# Side-chain replacements in a minibinder against an Acinetobacter LprI-like protein

The binding site on the lysozyme inhibitor LprI-like N-terminal domain-containing protein from Acinetobacter mixes nonpolar and aromatic side chains with acidic ones and adjoins a polar loop. A binder must cover this surface without stranding charged groups away from water. The starting design is a 63-residue minibinder that approaches it with two helices and neighbouring loops.

Target sequence: MTAINKLLVLGFCSLLLMNTTHADKVRCTNPNGTTFNEISTCLYEDYQYYDKQLNVVYKKKLSSLSSYKKNKLKQSELKWIKTRDRECNALVDELNYGKESHFAATECKTDMTKERIEFIKNYK

Starting binder sequence: PTEAERGDFLYRMGRRLFRKAIARANGEDPFDVDADAELSPEEREEFLPFLEKFLANFLGYPQ

Co-folded model of the target and the binder:
Amino acid sequence: MTAINKLLVLGFCSLLLMNTTHADKVRCTNPNGTTFNEISTCLYEDYQYYDKQLNVVYKKKLSSLSSYKKNKLKQSELKWIKTRDRECNALVDELNYGKESHFAATECKTDMTKERIEFIKNYK
Amino acid sequence: PTEAERGDFLYRMGRRLFRKAIARANGEDPFDVDADAELSPEEREEFLPFLEKFLANFLGYPQ
Repeated sequence: MTAINKLLVLGFCSLLLMNTTHADKVRCTNPNGTTFNEISTCLYEDYQYYDKQLNVVYKKKLSSLSSYKKNKLKQSELKWIKTRDRECNALVDELNYGKESHFAATECKTDMTKERIEFIKNYK
Repeated sequence: PTEAERGDFLYRMGRRLFRKAIARANGEDPFDVDADAELSPEEREEFLPFLEKFLANFLGYPQ
């Protein structure tokens, strides 16, 4: 019988290990961290990801609109940004809920930004 | 807010963060999961140590 079959099995296991090290596009550095800085970093990077996607979708939509619709969407976006920031920042209450209330505010902004991406995609 | 309301806020925040951490570890989008879903018994066993560390970091320990 052949030693070649044993070598093939061993080589296959090595390839699986390499695949697992490259499979994950983690958007934050320490996804399992429980400190303020670790959680903040992860939530902020999630927010930045969707904010960048919103900007891409927004610019693409503007390029396809008439001048009238373009100006309407610009005004709507400026008002929406103010609304997002006002409503989500109202969740911050360090005195009563601690620094964790900042996490809720960042989550709020990310959720609203995901919804806005869909609104922009479907605009007229 | 009452002490009960503050405790509920922290518990729910911890649960959301825990589910997002699981999603990230699985290569999933932490904002596509139902972060408010009830925990299975198996998830609860992992959640309680996470919650303990989270609370220790954020209650501003009575110092």

All structures, and all judgements of whether binding rises, falls or holds, are computed rather than measured. Each step modifies the best design so far, called the template, and is compared with it.

## Gly27 to Pro and Phe58 to Leu

The form of the binder carrying Gly27 to Pro and Phe58 to Leu is predicted to grip the target far less tightly. In the template, loop residue Gly27 has no stable target contact, while Phe58 in helix 2 rests against target Glu100. The variant cannot be placed reliably. Proline may distort the loop, but the two effects cannot be separated, and neither replacement is kept.

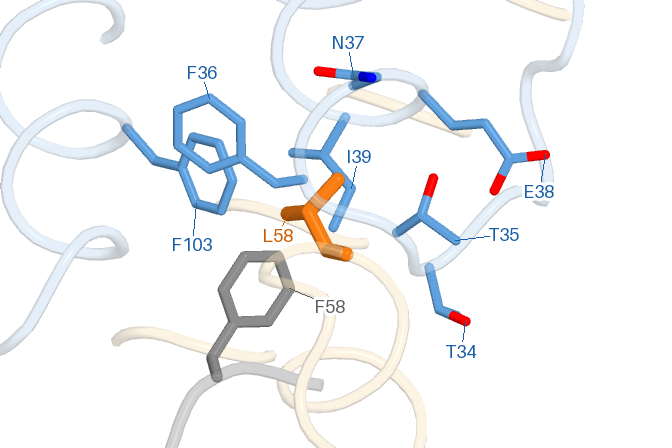
Phe58 to Leu, overlaid on the template's pose near target Thr34 through Ile39 and Phe103, with the old side chain gray, the new one orange and target residues blue. Throughout, dashed lines are the polar contacts of just the one model drawn; the text counts only contacts that most of the models share.

## Ala56 to Lys

Under Ala56 to Lys, predicted binding is better, and the variant becomes the template. Neither side chain at this helix 2 position touches the target steadily. Elsewhere, binder Asp29 loses a salt bridge to target Arg27, and binder Phe54 leaves target Glu100. The contacts do not explain the gain, although added positive charge may suit the acidic site.

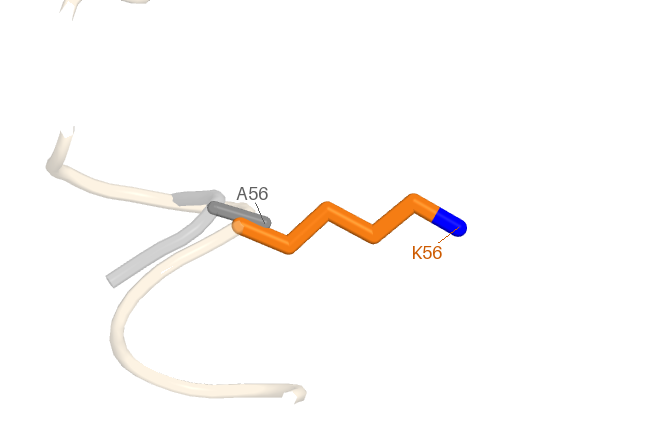
Ala56 to Lys, with no target residue near enough to be drawn.

## Phe9 to Ser

For the Phe9 to Ser variant, we expect binding to be far weaker than the template's. Phe9, in helix 1, lies against target Tyr97, Glu100 and Ser101. With serine, no dependable binding mode emerges, probably because a small polar group cannot supply the ring's contact surface. Phe9 stays.

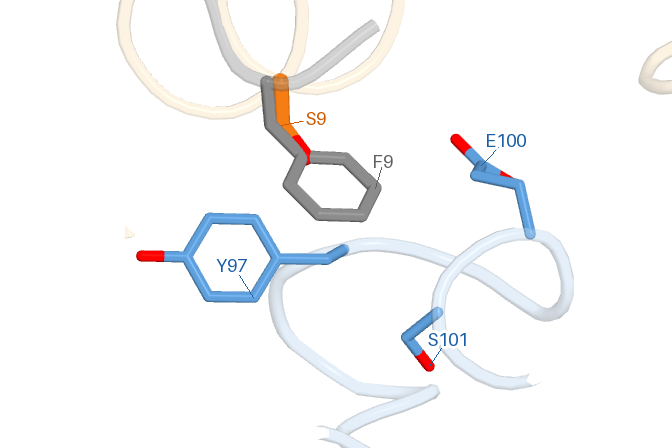
Phe9 to Ser beside target Tyr97, Glu100 and Ser101.

## Asp32 to Gln

Set against the template, Asp32 to Gln is weaker in modelled binding and is dropped. This loop aspartate forms a salt bridge with target Lys114, whereas neutral glutamine only grazes the lysine. A new contact between binder Met13 and target Glu100 apparently does not make up for the lost charge pair.

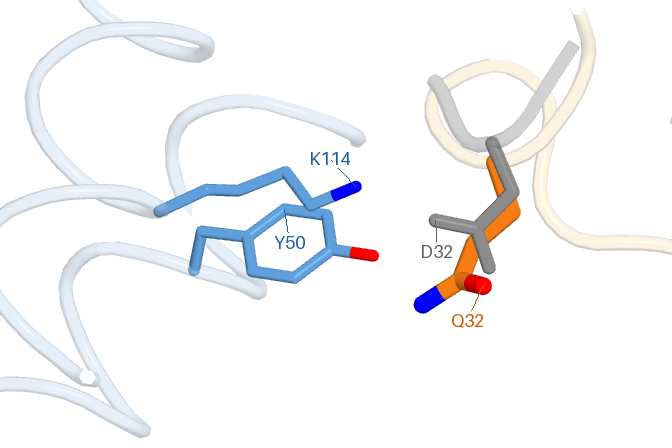
Asp32 to Gln with target Tyr50 and Lys114.

## Phe9 to Tyr and Phe31 to Val

Were the binder to take on Phe9 to Tyr and Phe31 to Val, the predicted result would be an improvement in binding. Both enter the template. Tyr9 keeps a ring against target Tyr97 but gives up Glu100 and Ser101. In the binder's loop, Phe31 contacts target Leu43, Asp46, Glu107, Thr110, Asp111 and Lys114, with a backbone hydrogen bond to the last. The smaller Val31 sits against target Asp46, Tyr50 and Thr110.

Binder Lys20 and Arg24 now reach target Leu43 and Cys42, respectively, and binder Met13 trades target Ala104 for Glu100. Less bulk in the loop may let helix 1 settle differently, but neither replacement can be credited alone.

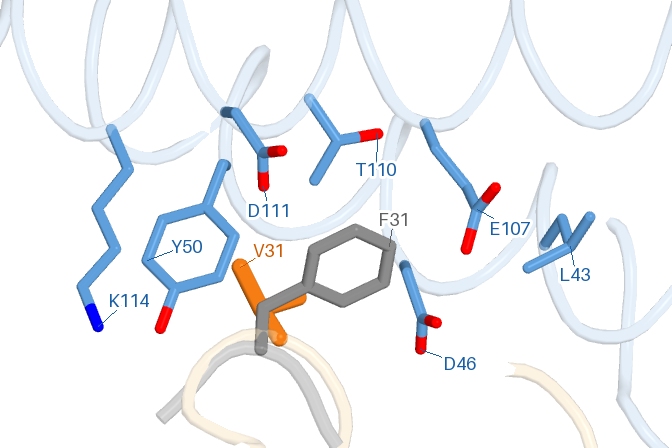
Phe31 to Val among target Leu43, Asp46, Tyr50, Glu107, Thr110, Asp111 and Lys114.

## Lys20 to Met

The Lys20 to Met form is predicted to hold the target much less tightly and is discarded. Lys20, in helix 1, lies along target Leu43 and Glu107 and forms a salt bridge with the latter. Methionine is similarly long but uncharged, and the complex becomes uncertain, suggesting that the charge matters.

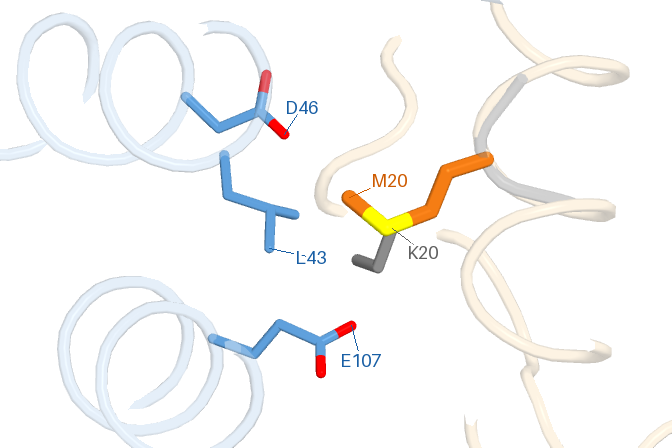
Lys20 to Met, overlaid on the template's pose, with target Leu43, Asp46 and Glu107.

## Arg24 to Glu

Under Arg24 to Glu, computed binding is far worse, so arginine stays. From helix 1, Arg24 touches target Pro31 and Cys42 and pairs with the carboxylate of target Asp46. The variant has no reliable placement, plausibly because glutamate turns that attraction into repulsion.

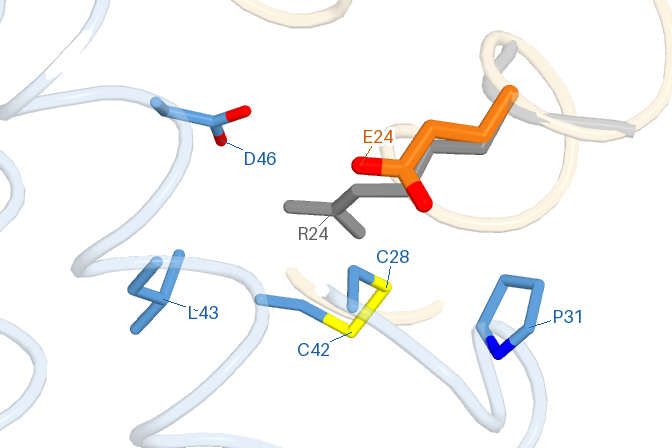
Arg24 to Glu, overlaid on the template's pose, with target Cys28, Pro31, Cys42, Leu43 and Asp46.

## Lys20 to His

For the Lys20 to His variant, we expect much weaker binding than the template's. No trustworthy complex emerges. Histidine is shorter than lysine and mostly neutral, so, like methionine, it probably cannot sustain the salt bridge to target Glu107. Lysine is retained.

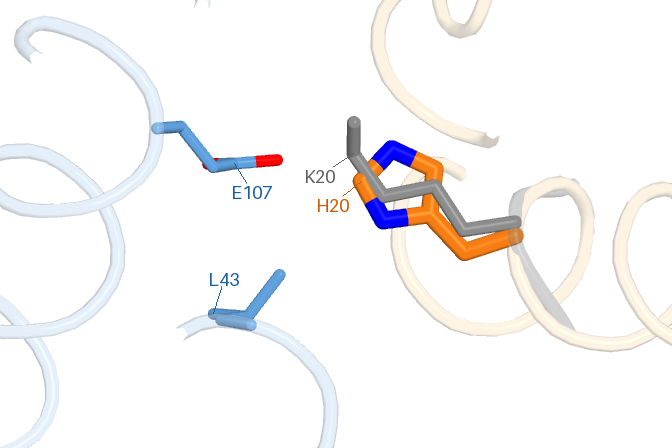
Lys20 to His, overlaid on the template's pose, with target Leu43 and Glu107.

## Ala21 to Ile

Compared with the template, Ala21 to Ile is roughly equivalent in predicted binding and is not adopted. Ala21, in helix 1, only brushes target Pro31 and Asn32, while isoleucine packs against both. However, binder Arg24 loses its packing with target Pro31 and Cys42, and binder Phe54 leaves target Thr34, so gains and losses may cancel.

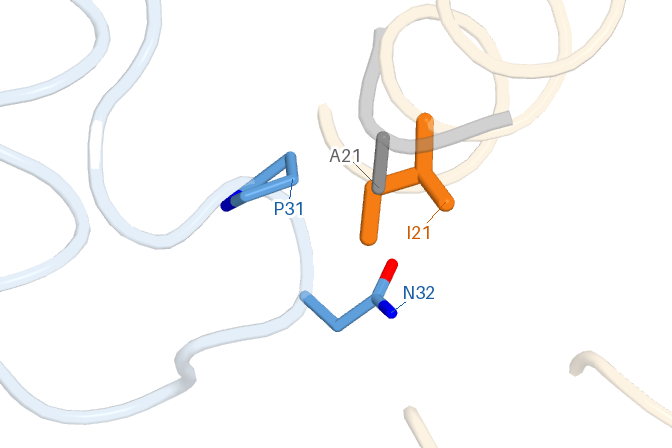
Ala21 to Ile beside target Pro31 and Asn32.

## Leu17 to Arg and Phe54 to Tyr

Were the binder to adopt Leu17 to Arg and Phe54 to Tyr, the expected result would be a large loss of binding. Leu17, in helix 1, meets target Ile39 and Leu43. Arginine instead contacts Ile39 and Phe103 and forms a salt bridge with target Glu107. In helix 2, Tyr54 preserves the phenylalanine's contacts with target Thr34 and Ile39.

Binder Arg16, Lys20 and Asp29 lose packing against target Glu107, Leu43 and Tyr50, respectively. Placing a charge on a nonpolar patch may cost more than the salt bridge returns, although the tyrosine could also contribute. Neither replacement is kept.

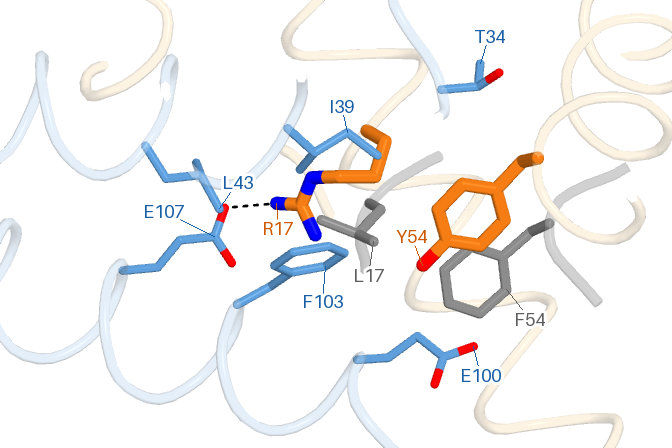
Leu17 to Arg and Phe54 to Tyr with target Thr34, Ile39, Leu43, Glu100, Phe103 and Glu107.

## Met13 to Tyr

The Met13 to Tyr form is predicted to grip the target about as tightly as the template, which remains unchanged. Met13, in helix 1, contacts target Glu100 and Phe103. Tyrosine lies against Phe103 and Glu107 and hydrogen-bonds to the latter. The binder shifts, and its Arg6 gains a salt bridge to target Glu100. Binder Tyr9, Arg16 and Leu17 lose packing with target Tyr97, Glu107 and Leu43, respectively, which appears to offset the new polar contacts.

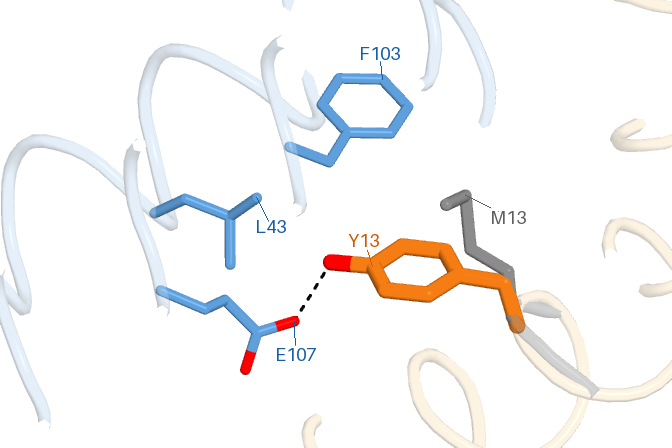
Met13 to Tyr, with the template overlaid on the new pose, near target Leu43, Phe103 and Glu107.

## Tyr9 to Ala

Under Tyr9 to Ala, modelled binding is far worse, and tyrosine stays. The replacement removes the ring that meets target Tyr97 and leaves the binder's position uncertain. Together with the serine result, this points to a need for a large, probably aromatic, side chain.

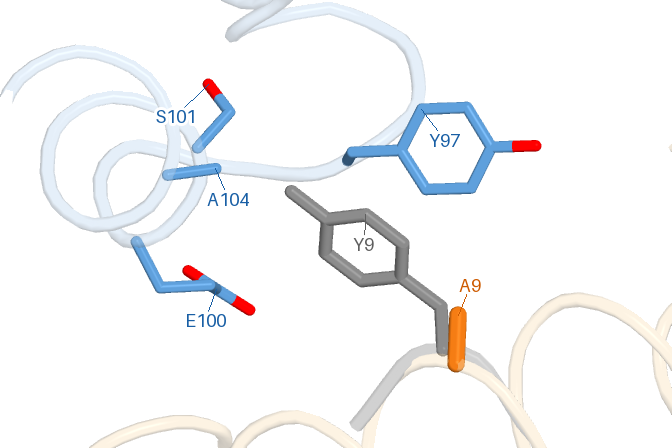
Tyr9 to Ala, overlaid on the template's pose, with target Tyr97, Glu100, Ser101 and Ala104.

## Phe50 to Gln

For the Phe50 to Gln variant, we expect binding to fall far below the template's. Phe50, in helix 2, rests on target Thr34. Glutamine scarcely reaches that threonine, and binder Phe54 loses it too. The two rings, a helical turn apart, may support each other in a way that a flexible amide cannot. Phe50 is retained.

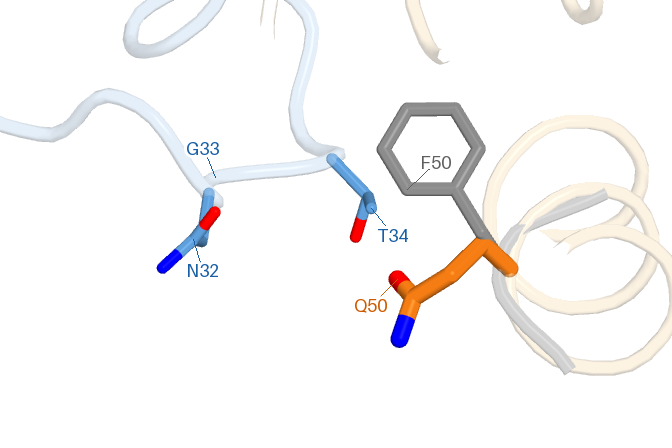
Phe50 to Gln beside target Asn32, Gly33 and Thr34.

## Asn57 to Trp

Relative to the template, Asn57 to Trp is weaker in computed binding and is set aside. Asn57, in helix 2, hydrogen-bonds to both the backbone and side chain of target Thr34. Tryptophan exchanges these bonds for packing against target Thr35 and Phe36, while binder Arg24, Phe54 and Phe58 lose target Cys42, Thr34 and Ile39, respectively. Bulk seems a poor substitute for well-matched polar groups here.

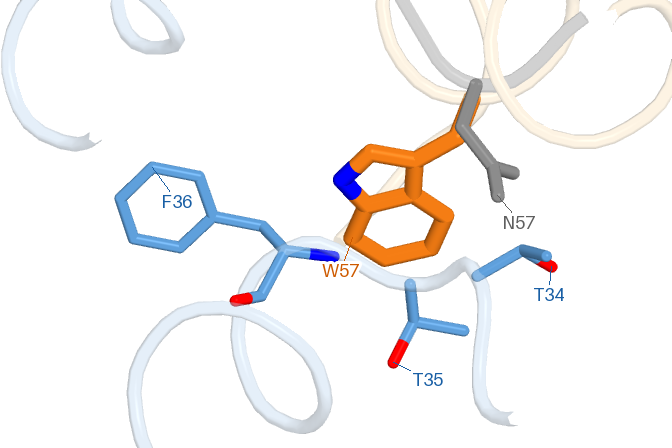
Asn57 to Trp with target Thr34, Thr35 and Phe36.

## Phe58 to Val

Were the binder to take on Phe58 to Val, predicted binding would improve, and this variant becomes the template. By this step, Phe58 contacts target Phe36, Ile39, Lys99, Glu100 and Phe103, of which valine keeps only Glu100. Binder Asn57 gains target Thr35, while binder Leu10, Arg24 and Phe54 lose target Glu100, Cys42 and Thr34, respectively. These contacts do not readily explain the gain, though the ring may crowd the site.

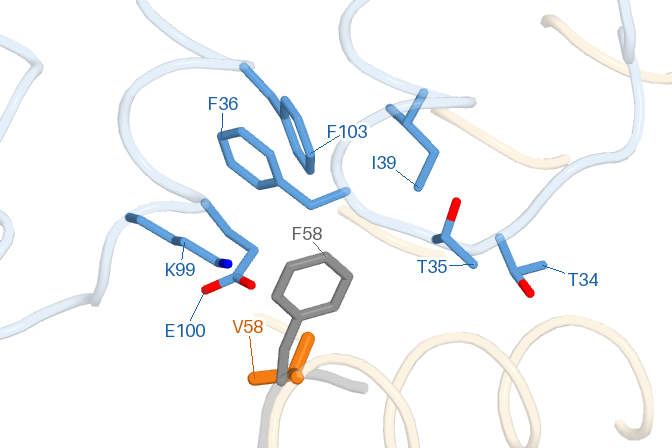
Phe58 to Val among target Thr34, Thr35, Phe36, Ile39, Lys99, Glu100 and Phe103.

## Lys53 to Gly

The Lys53 to Gly form is predicted to grip the target less tightly and is not kept. Lys53, in helix 2, lies against target Thr34, which glycine hardly contacts. Binder Phe54 gains target Glu100, but the lost packing and glycine's tendency to loosen helices probably outweigh this.

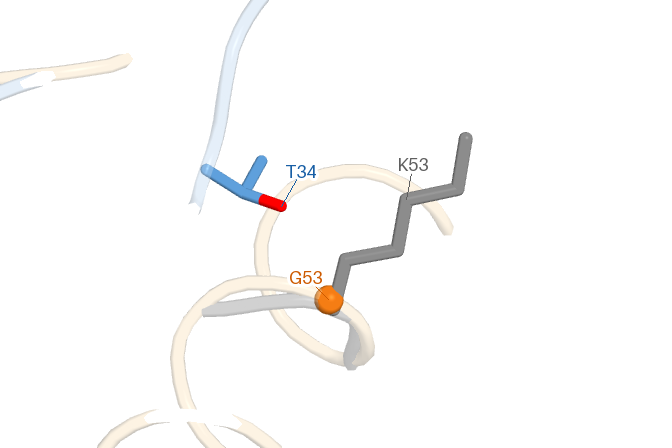
Lys53 to Gly, with the template overlaid on the new pose, beside target Thr34.

## The resulting design and the site's preferences

The best design carries Phe9 to Tyr, Phe31 to Val, Ala56 to Lys and Phe58 to Val. It is predicted to bind far better than the starting design, and its interface is modelled with confidence.

Final binder sequence: PTEAERGDYLYRMGRRLFRKAIARANGEDPVDVDADAELSPEEREEFLPFLEKFLKNVLGYPQ

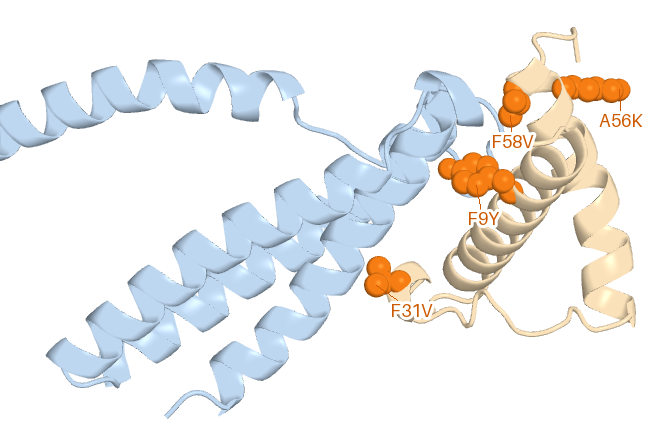
The final complex, with the target pale blue, the binder pale orange and side chains that differ from the start shown as orange spheres.

The predictions favor a binder that matches the site's charges: Lys20 facing target Glu107, Arg24 facing target Asp46, and Asp32 facing target Lys114. Binder Arg16 and Asp29 also form salt bridges but are untested.

For packing, they favor an aromatic ring at binder position 9, near target Tyr97, and probably a nonpolar residue at 17, against target Ile39 and Leu43. Around target Thr34, they prefer the binder's aromatic Phe50, long Lys53 and hydrogen-bonding Asn57. More contact is not always better: valine outperforms phenylalanine at binder position 58, and Val31 is favored in combination with Tyr9. Lys56 helps without steady contact, while Tyr13 and Ile21 are merely tolerated.

The predictions argue against neutralizing or reversing the paired charges, shrinking position 9, and placing glutamine at 50, glycine at 53 or tryptophan at 57. Pro27 and Arg17 are also suspect, although each is tested only alongside another replacement.